# Reshaping a helical minibinder against a Cytophagales response regulator

The target is a response regulator from Cytophagales, or possibly one domain of it, and the starting design is a 64-residue minibinder. Every structure and binding outcome here is a computed prediction, not a measurement.

Target sequence: MPSSNRLLNSPSLQRKISVFIVDDDEDDRQFIHRAFQNVGAKHQIVQFEDGEQLMESLIGRSDSAEKIARCALIILDVNMHRMSGIEVLNAIKSNDLLKHIPTVMLSTSIEEDLVQTAYQMGANGYLQKPNLMDDYNHLVISMQACFLEVPSVRWSTLV

Starting binder: DREREIKKIKKNIKKLEKYREKVKEEKKEEEEEGDGDDIDSTKSIIQMYAFFLDILREQLRELQ

This is the structural model for those sequences.
């Protein structure tokens, strides 16, 4: 029998949930980060400027398994200069170690073709970026309720 | 664990319903006072809550 219960019994994997923000606009990253602070979030918020930085953090490092296991949500900007959000989404959902992580796309505008493409690739949400700080608070409250406060990951049922 | 998850999902549904209704009430008050600067933004937030509520309700149905 494989030792699949080893991850379930690891205290370090159960102590702190993280949220990754991937956006090349520093102001947008800070609005989201501040929204988590405003709602009293205790999760670790980790910001990335692009998809390459994200993938370098998650792949091929001695702590990759722990980082992946702790990451409960990726908030991913669609319009980025180096790798588009769609390209990053594809990289995440094509990787057997990462594809289980809920990924919500944010865009300054809603384009039906991109929305359809993102969902076909496995995105868990596609929303327009709010214009106001208070609206970011509403967004973050909702994401917490759906992805961070309700256990949706079961080791034996992940696909 | 399943019963605990069901209780948490139900609690979060009620929480998001409450927030959505509060946003609707604030929008109604702004329209009556003639201070409706961001009507489209408020509609977007109400739709955002509806989106996430649908996710939670589906999760609840799958567990029951």
């Amino acid at each position: 029998m494989p030792s699949s219960n080893r991850l379930l019994n690891s205290p370090s994997l159960q102590r702190k949930i993280s949220v990754f923000i991937v956006d090349d606009d520093e102001d947008d990253r800070q609005f989201i980060h501040r929204a988590f602070q405003n709602v009293g979030a205790k999760h670790q918020i980790v910001q990335f400027e692009d998809g390459e930085q994200l993938m370098e953090s998650l792949i091929g490092r001695s702590d990759s398994a722990e980082k992946i296991a702790r990451c409960a949500l990726i908030i991913l900007d669609v319009n980025m200069h180096r790798m588009s959000g769609i390209e990053v989404l594809n990289a995440i959902k094509s990787n057997d170690l990462l594809k289980h992580i809920p990924t919500v796309m944010l865009s300054t505008s809603i384009e039906e073709d991109l929305v359809q493409t993102a969902y076909q690739m496995g995105a868990n949400g596609y929303l327009q970026k709010p214009n106001l700080m208070d609206d970011y608070n509403h967004l973050v409250i909702s994401m917490q309720a759906c992805f961070l406060e309700v256990p949706s990951v079961r080791w034996s049922t992940l696909v | 664990d399943r019963e605990r998850e069901i209780k948490k999902i139900k609690k979060n549904i009620k929480k998001l319903e409450k927030y959505r209704e509060k946003v609707k009430e604030e929008k109604k008050e702004e329209e009556e006072e003639g201070d409706g600067d961001d009507i489209d933004s408020t509609k977007s937030i109400i739709q955002m809550y509806a989106f996430f509520l649908d996710i939670l309700r589906e999760q609840l149905r799958e567990l029951q």

The binder lays two helices against the target helix that runs from about D134 to E149. On binder helix 1, K8 and K15 form salt bridges with target E149, while N12 hydrogen-bonds to E149 and the backbone of A145. Binder I9 rests on target V150, L16 on S142 and A145, and Y19 on I141.

On binder helix 2, S41 hydrogen-bonds to target D135, and I45, M48 and Y49 gather around target H138. Binder F51 covers G125 and L127 on a target strand, F52 sits among L127, L139, S142, M143 and C146, and I55 and L56 meet C146.

This design is the first lead. Each mutant is built on the current lead and compared with it.

## 1. I9M and L16M

Together, I9M and L16M bring a large loss of predicted affinity. The two helix 1 residues normally touch target V150, S142 and A145, but the mutant has no reliable pose to inspect. Longer, more flexible methionines may fit these spots poorly, though neither change can be singled out. The starting design stays.

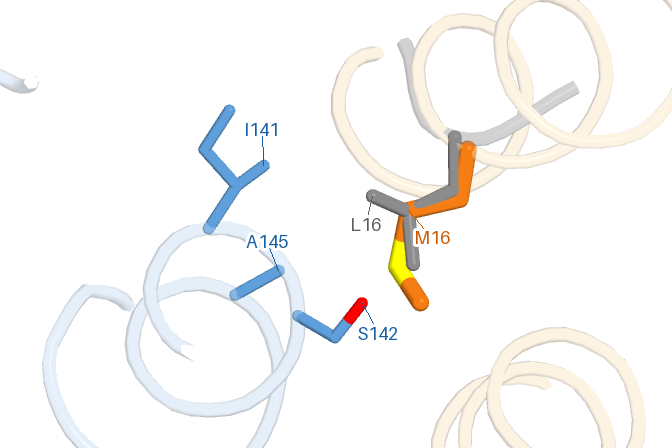
L16M near target I141, S142 and A145, with the old side chain in gray, the new one in orange and target residues in blue. Throughout, dashed lines are the polar contacts of just the one model drawn; the discussion ignores those that don't recur across predictions.

## 2. S41R and I45L

Following S41R and I45L, the binder is predicted to bind more strongly. Arginine replaces serine's hydrogen bond to target D135 with a salt bridge and also reaches target L132. Leucine keeps isoleucine's contacts with D135 and H138. A long, positive side chain plausibly suits an acid with a greasy neighbor, although the changes are not tested apart. This mutant becomes the current lead.

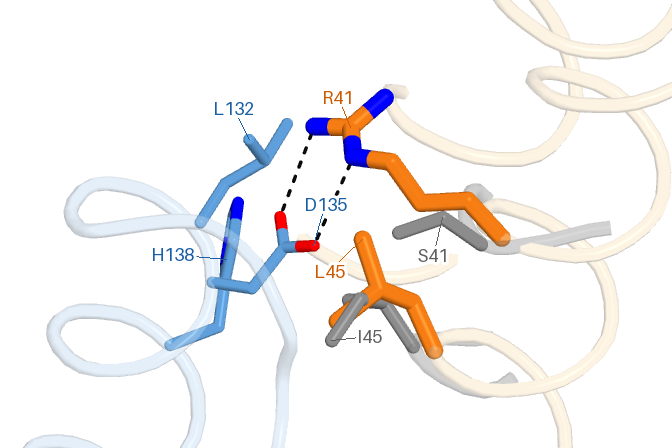
S41R and I45L beside target L132, D135 and H138.

## 3. L45F and L63A

The mutant with L45F and L63A is predicted to be a much weaker binder. Phenylalanine still touches target D135 but loses H138, while position 63, at the end of helix 2, has no lasting target contact either way. A rigid ring that fits poorly at 45 is the likelier cause. The lead is unchanged.

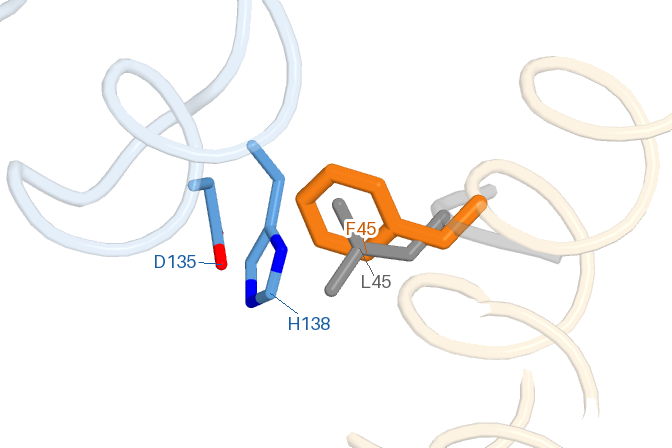
L45F with target D135 and H138.

## 4. Q59L and E62F

Q59L with E62F is roughly neutral for predicted binding. In the current lead, Q59 hydrogen-bonds to the backbone of target C146. Leucine trades that bond for contact with V153, W155 and L158 in the target's tail, and F62 adds a contact with L158 where glutamate had none. The new hydrophobic contacts may only offset the lost bond, and neither change is kept.

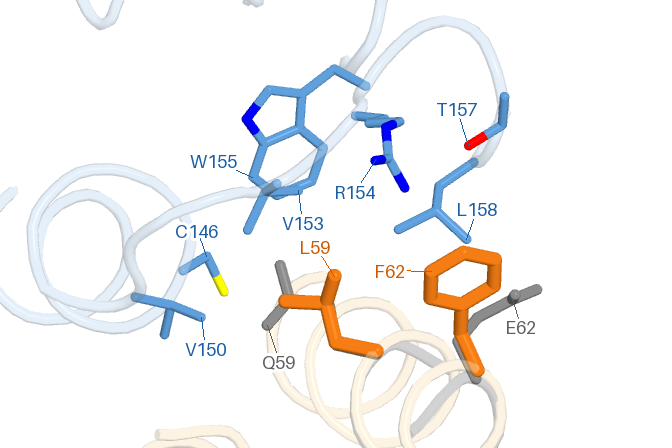
Q59L and E62F near target C146, V153, W155 and L158.

## 5. L45I and Q59F

The L45I and Q59F changes leave predicted affinity about where it was. Isoleucine touches target D135 and H138 just as leucine does, while F59 exchanges the backbone bond for contact with target V153. Returning to isoleucine without an evident cost hints that R41 supplied much of the earlier gain, though Q59F clouds the comparison. The lead stays.

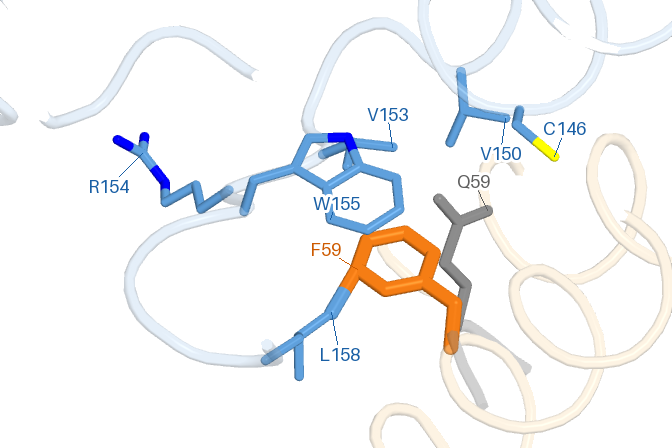
Q59F near target C146, V150 and V153.

## 6. R41K and L45F

Combining R41K with L45F gives a steep drop in predicted affinity. Lysine keeps the positive charge, but holds neither the salt bridge to target D135 nor the contact with L132. F45 again loses target H138. Arginine's longer reach and broad charged tip may matter, but L45F has already appeared in a much weaker mutant, so lysine's share is unclear. Both changes are dropped.

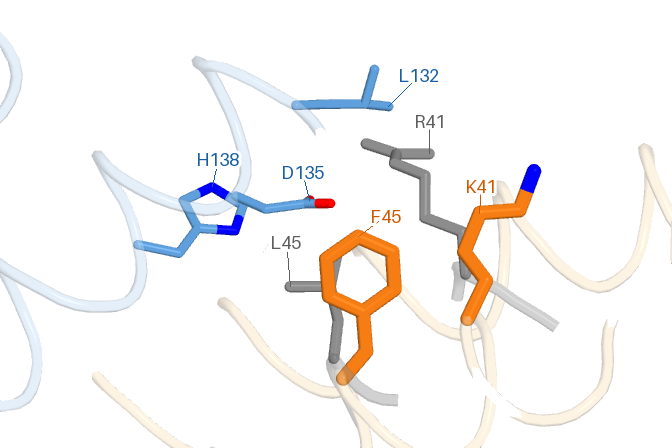
R41K and L45F with target L132, D135 and H138.

## 7. K8L and L45V

With K8L and L45V, the binder is expected to bind about as strongly as before. Leucine gives up the salt bridge to target E149 and only grazes E149, V150 and P151, so that bridge looks dispensable. Valine keeps both D135 and H138, suggesting that position 45 accepts branched aliphatic side chains of different sizes. The lead stands.

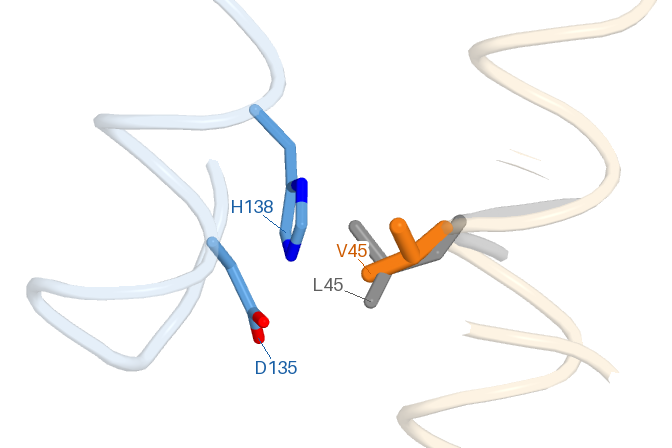
L45V beside target D135 and H138.

## 8. E5Q and L56D

E5Q with L56D makes a far weaker binder in the prediction. In the lead, E5 touches target P151 and L56 lies against A145 and C146, but the mutant cannot be placed with confidence. Putting a negative charge on that nonpolar patch seems more disruptive than swapping an acid for an amide at the edge, although this is an inference. Neither change is kept.

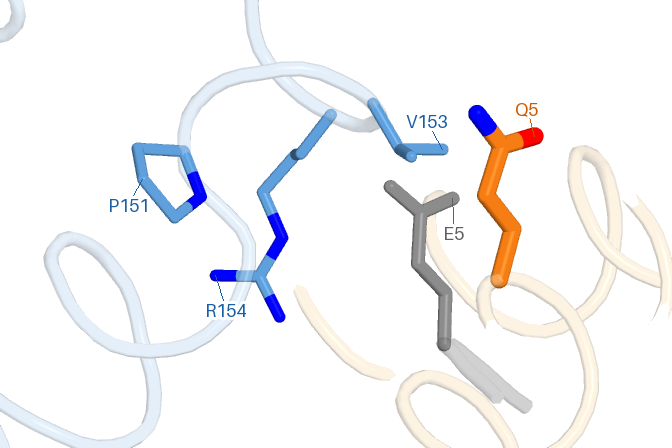
E5Q near target P151, V153 and R154.

## 9. F51G and E62H

F51G and E62H together are unfavorable for predicted binding. Glycine removes the ring covering target G125 and L127, and position 62 stays clear of the target. Binder I55 picks up target F147, evidently without making up the difference. Lost packing, perhaps with glycine's tendency to loosen helices, could explain the decline. The lead is retained.

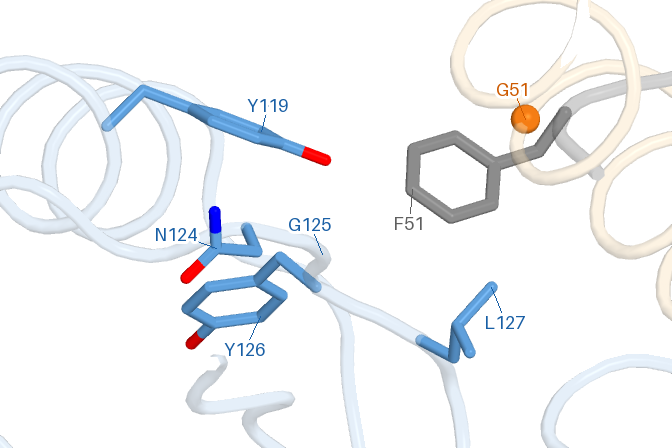
F51G opposite target G125, Y126 and L127.

## 10. K8Q and V23F

Within the binder, K8Q and V23F increase predicted affinity. Glutamine leaves the salt bridge with target E149 and settles against V150. Further along helix 1, V23 only brushed target H138, whereas F23 rests against it, and binder Y19 now touches it too. Enclosing the histidine with aromatic rings is a plausible benefit, but the credit belongs to the pair. This mutant becomes the current lead.

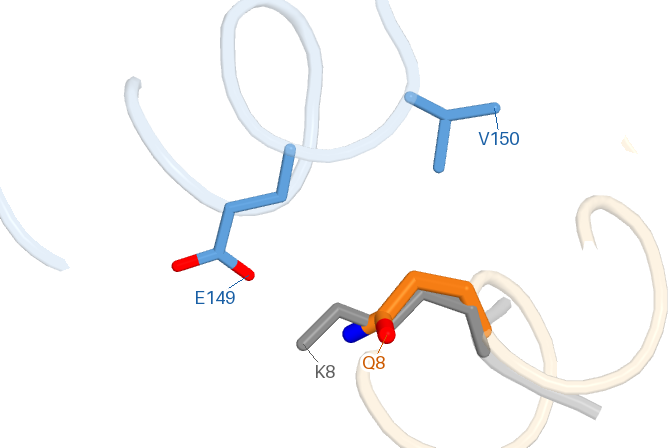
K8Q beside target E149 and V150.

## 11. I9V and Q59K

I9V plus Q59K gives about the same predicted affinity. The smaller valine still reaches target V150. Lysine loses glutamine's backbone bond to C146 and its contact with V153, keeping only light contacts nearby, and binder Q8 slips off V150. These peripheral interactions seem to contribute little. The lead stays.

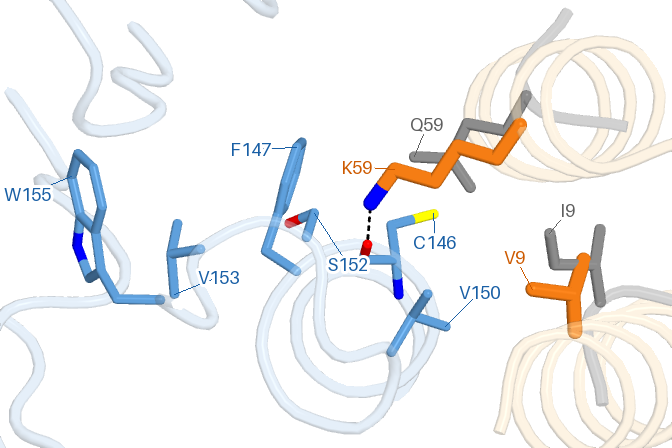
I9V and Q59K near target C146, V150, S152 and V153.

## 12. E5A and I55V

After E5A and I55V, modelled binding is essentially unchanged. In this lead, E5 touches target V150 and hydrogen-bonds to S152, while alanine merely skims that loop. V55 keeps target C146 and adds F147. The loop bond appears optional and a smaller hydrophobic residue adequate at 55, but neither change is adopted.

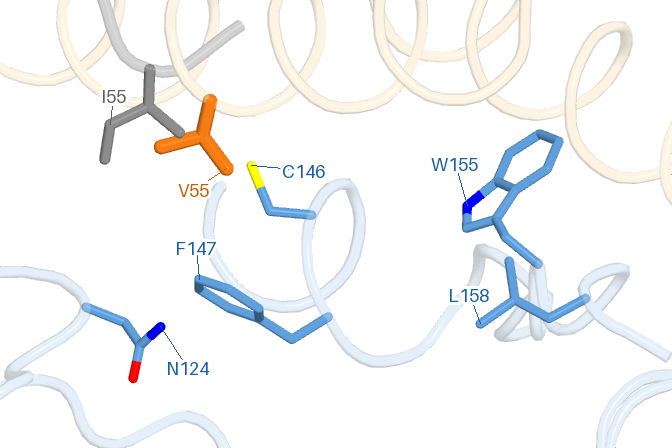
I55V beside target C146 and F147.

## 13. D40K and I55V

The D40K and I55V mutant is predicted to bind about as well as the lead. Position 40 on helix 2 has no persistent target contact with either charge. V55 again keeps target C146, this time without F147, so that extra contact does not appear to be why valine is tolerated. The lead is unchanged.

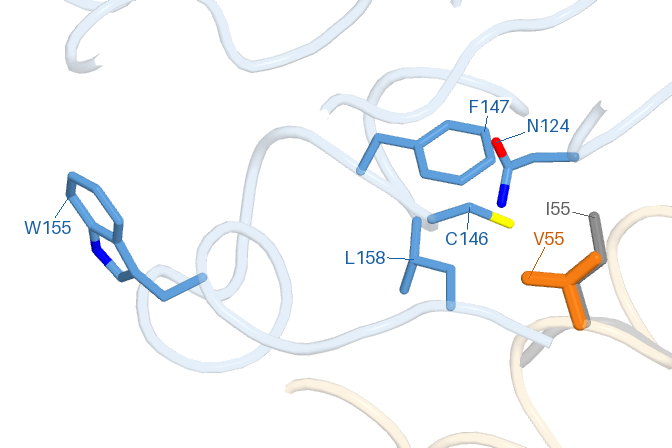
I55V near target N124, C146 and F147.

## 14. F51D and I55L

Pairing F51D with I55L is unfavorable for predicted binding. Aspartate loses the ring's contacts with target G125 and L127, and binder K15 loses its salt bridge to E149. L55 extends from target C146 to F147 and L158, yet the mutant still falls behind. Both replacements of F51 accompany a decline, suggesting that the strand needs hydrophobic cover. The lead holds.

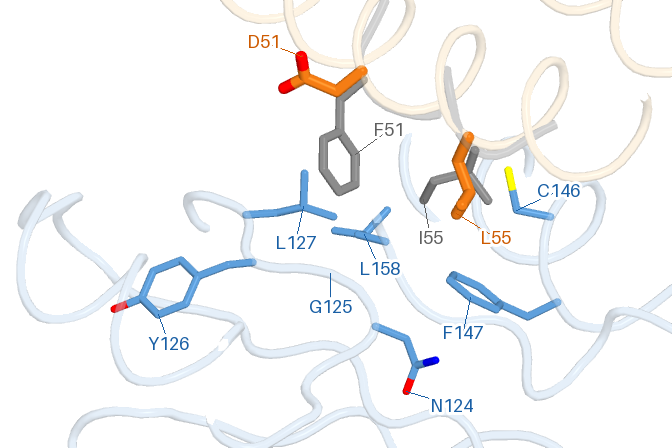
F51D and I55L with target G125, L127, C146, F147 and L158.

## 15. K43R and R57K

K43R and R57K make no clear difference to predicted affinity. Both swaps preserve a positive charge on helix 2, and neither position engages the target before or after, which fits the outcome. They are not carried forward.

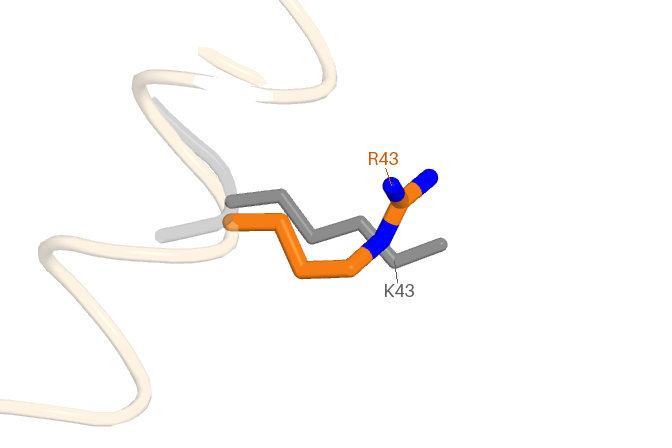
K43R, with no target residue close enough to be drawn.

## 16. Q47N and Q59K

For Q47N with Q59K, the prediction is close to parity. Position 47 makes no lasting target contact with either amide. K59 again gives up the bond to target C146 and the contact with V153, and binder Q8 again leaves V150. The repeat supports the idea that this edge is forgiving. The lead stays.

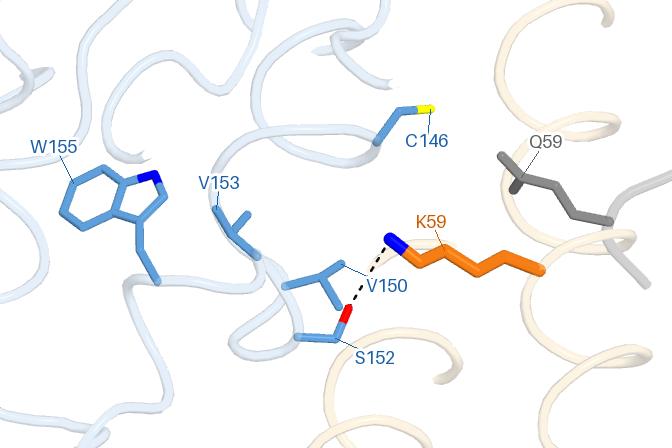
Q59K near target C146, V150 and V153.

## 17. Y19R and L63A

Following Y19R and L63A, the binder is predicted to hold on about as tightly as before. Arginine keeps target I141, perhaps through its long nonpolar stem, but loses H138, and binder Q8 gains target P151. Y19's contact with the histidine therefore looks optional. Position 63 remains out of contact, and tolerance of L63A here points further to L45F as the problem in mutant 3. The lead is retained.

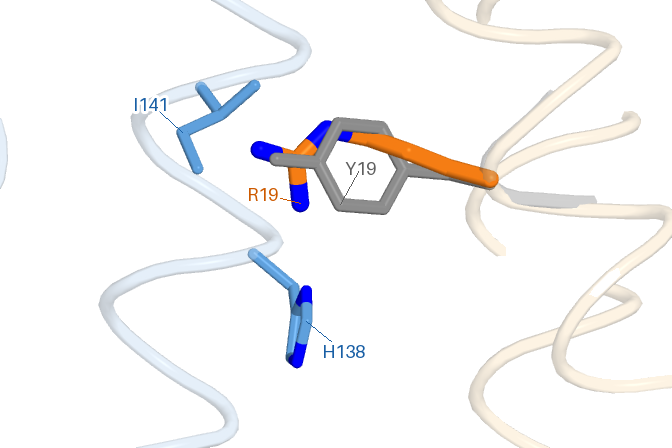
Y19R beside target H138 and I141.

## 18. N12Y and E58R

N12Y and E58R together sharply decrease predicted affinity. Tyrosine touches target A145, E149 and V150 but loses asparagine's hydrogen bonds, while R58 only grazes target T157. Binder Q8 gains a bond to the E149 backbone, but the E5–V150 contact, K15–E149 salt bridge and Q59–C146 bond (binder residue first) all disappear. The bulky ring may be displacing its neighbors, though it is not tested alone. Neither change is kept.

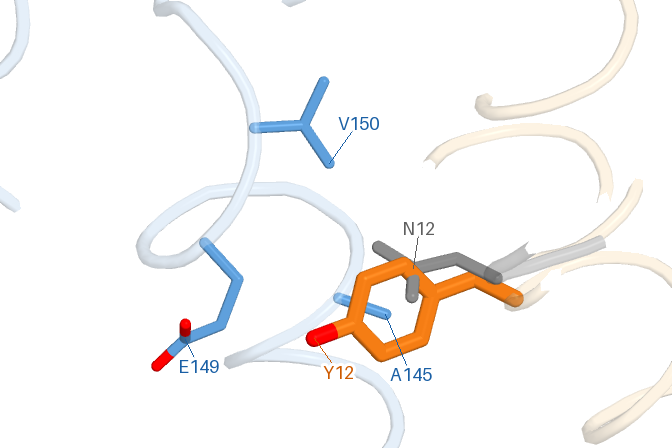
N12Y with target A145, E149 and V150.

## What this target wants from a binder

The best design is mutant 10, which carries K8Q, V23F, S41R and I45L. Its predicted binding is far better than the starting design's, and its interface is modelled with confidence.

Final binder: DREREIKQIKKNIKKLEKYREKFKEEKKEEEEEGDGDDIDRTKSLIQMYAFFLDILREQLRELQ

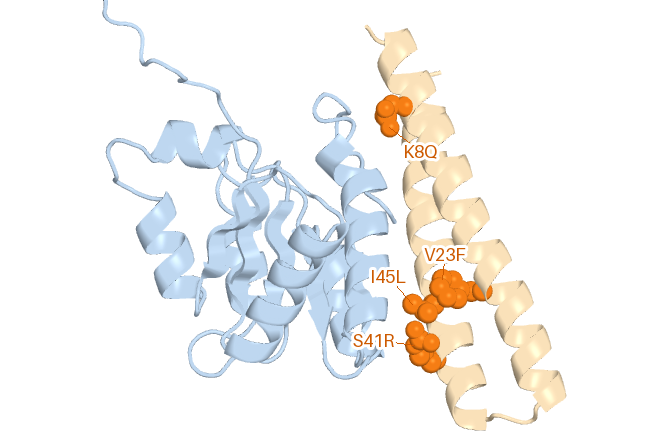
The final complex, with the target in pale blue, the binder in pale orange and side chains that differ from the start as orange spheres.

The predictions favor a hydrophobic center. Binder F51 covers target G125 and L127, L16 and L56 flank A145, and valine serves about as well as isoleucine at 55, against C146. M48, Y49 and F52 also make central contacts, but are never varied.

Around target D135 and H138, the favored combination is arginine at binder position 41, a branched aliphatic residue at 45 and phenylalanine at 23, which arrives together with glutamine at 8. Near target A145 and E149, the predictions favor keeping the small, hydrogen-bonding N12, with K15 supplying a salt bridge. Positions 5, 8, 19 and 59 are more forgiving, and extra contacts with the target's tail bring no clear predicted gain.

Since every change comes in a pair, the cautions are inferences. The predictions argue against phenylalanine at 45, glycine or aspartate at 51, aspartate at 56, tyrosine at 12, and methionines at both 9 and 16.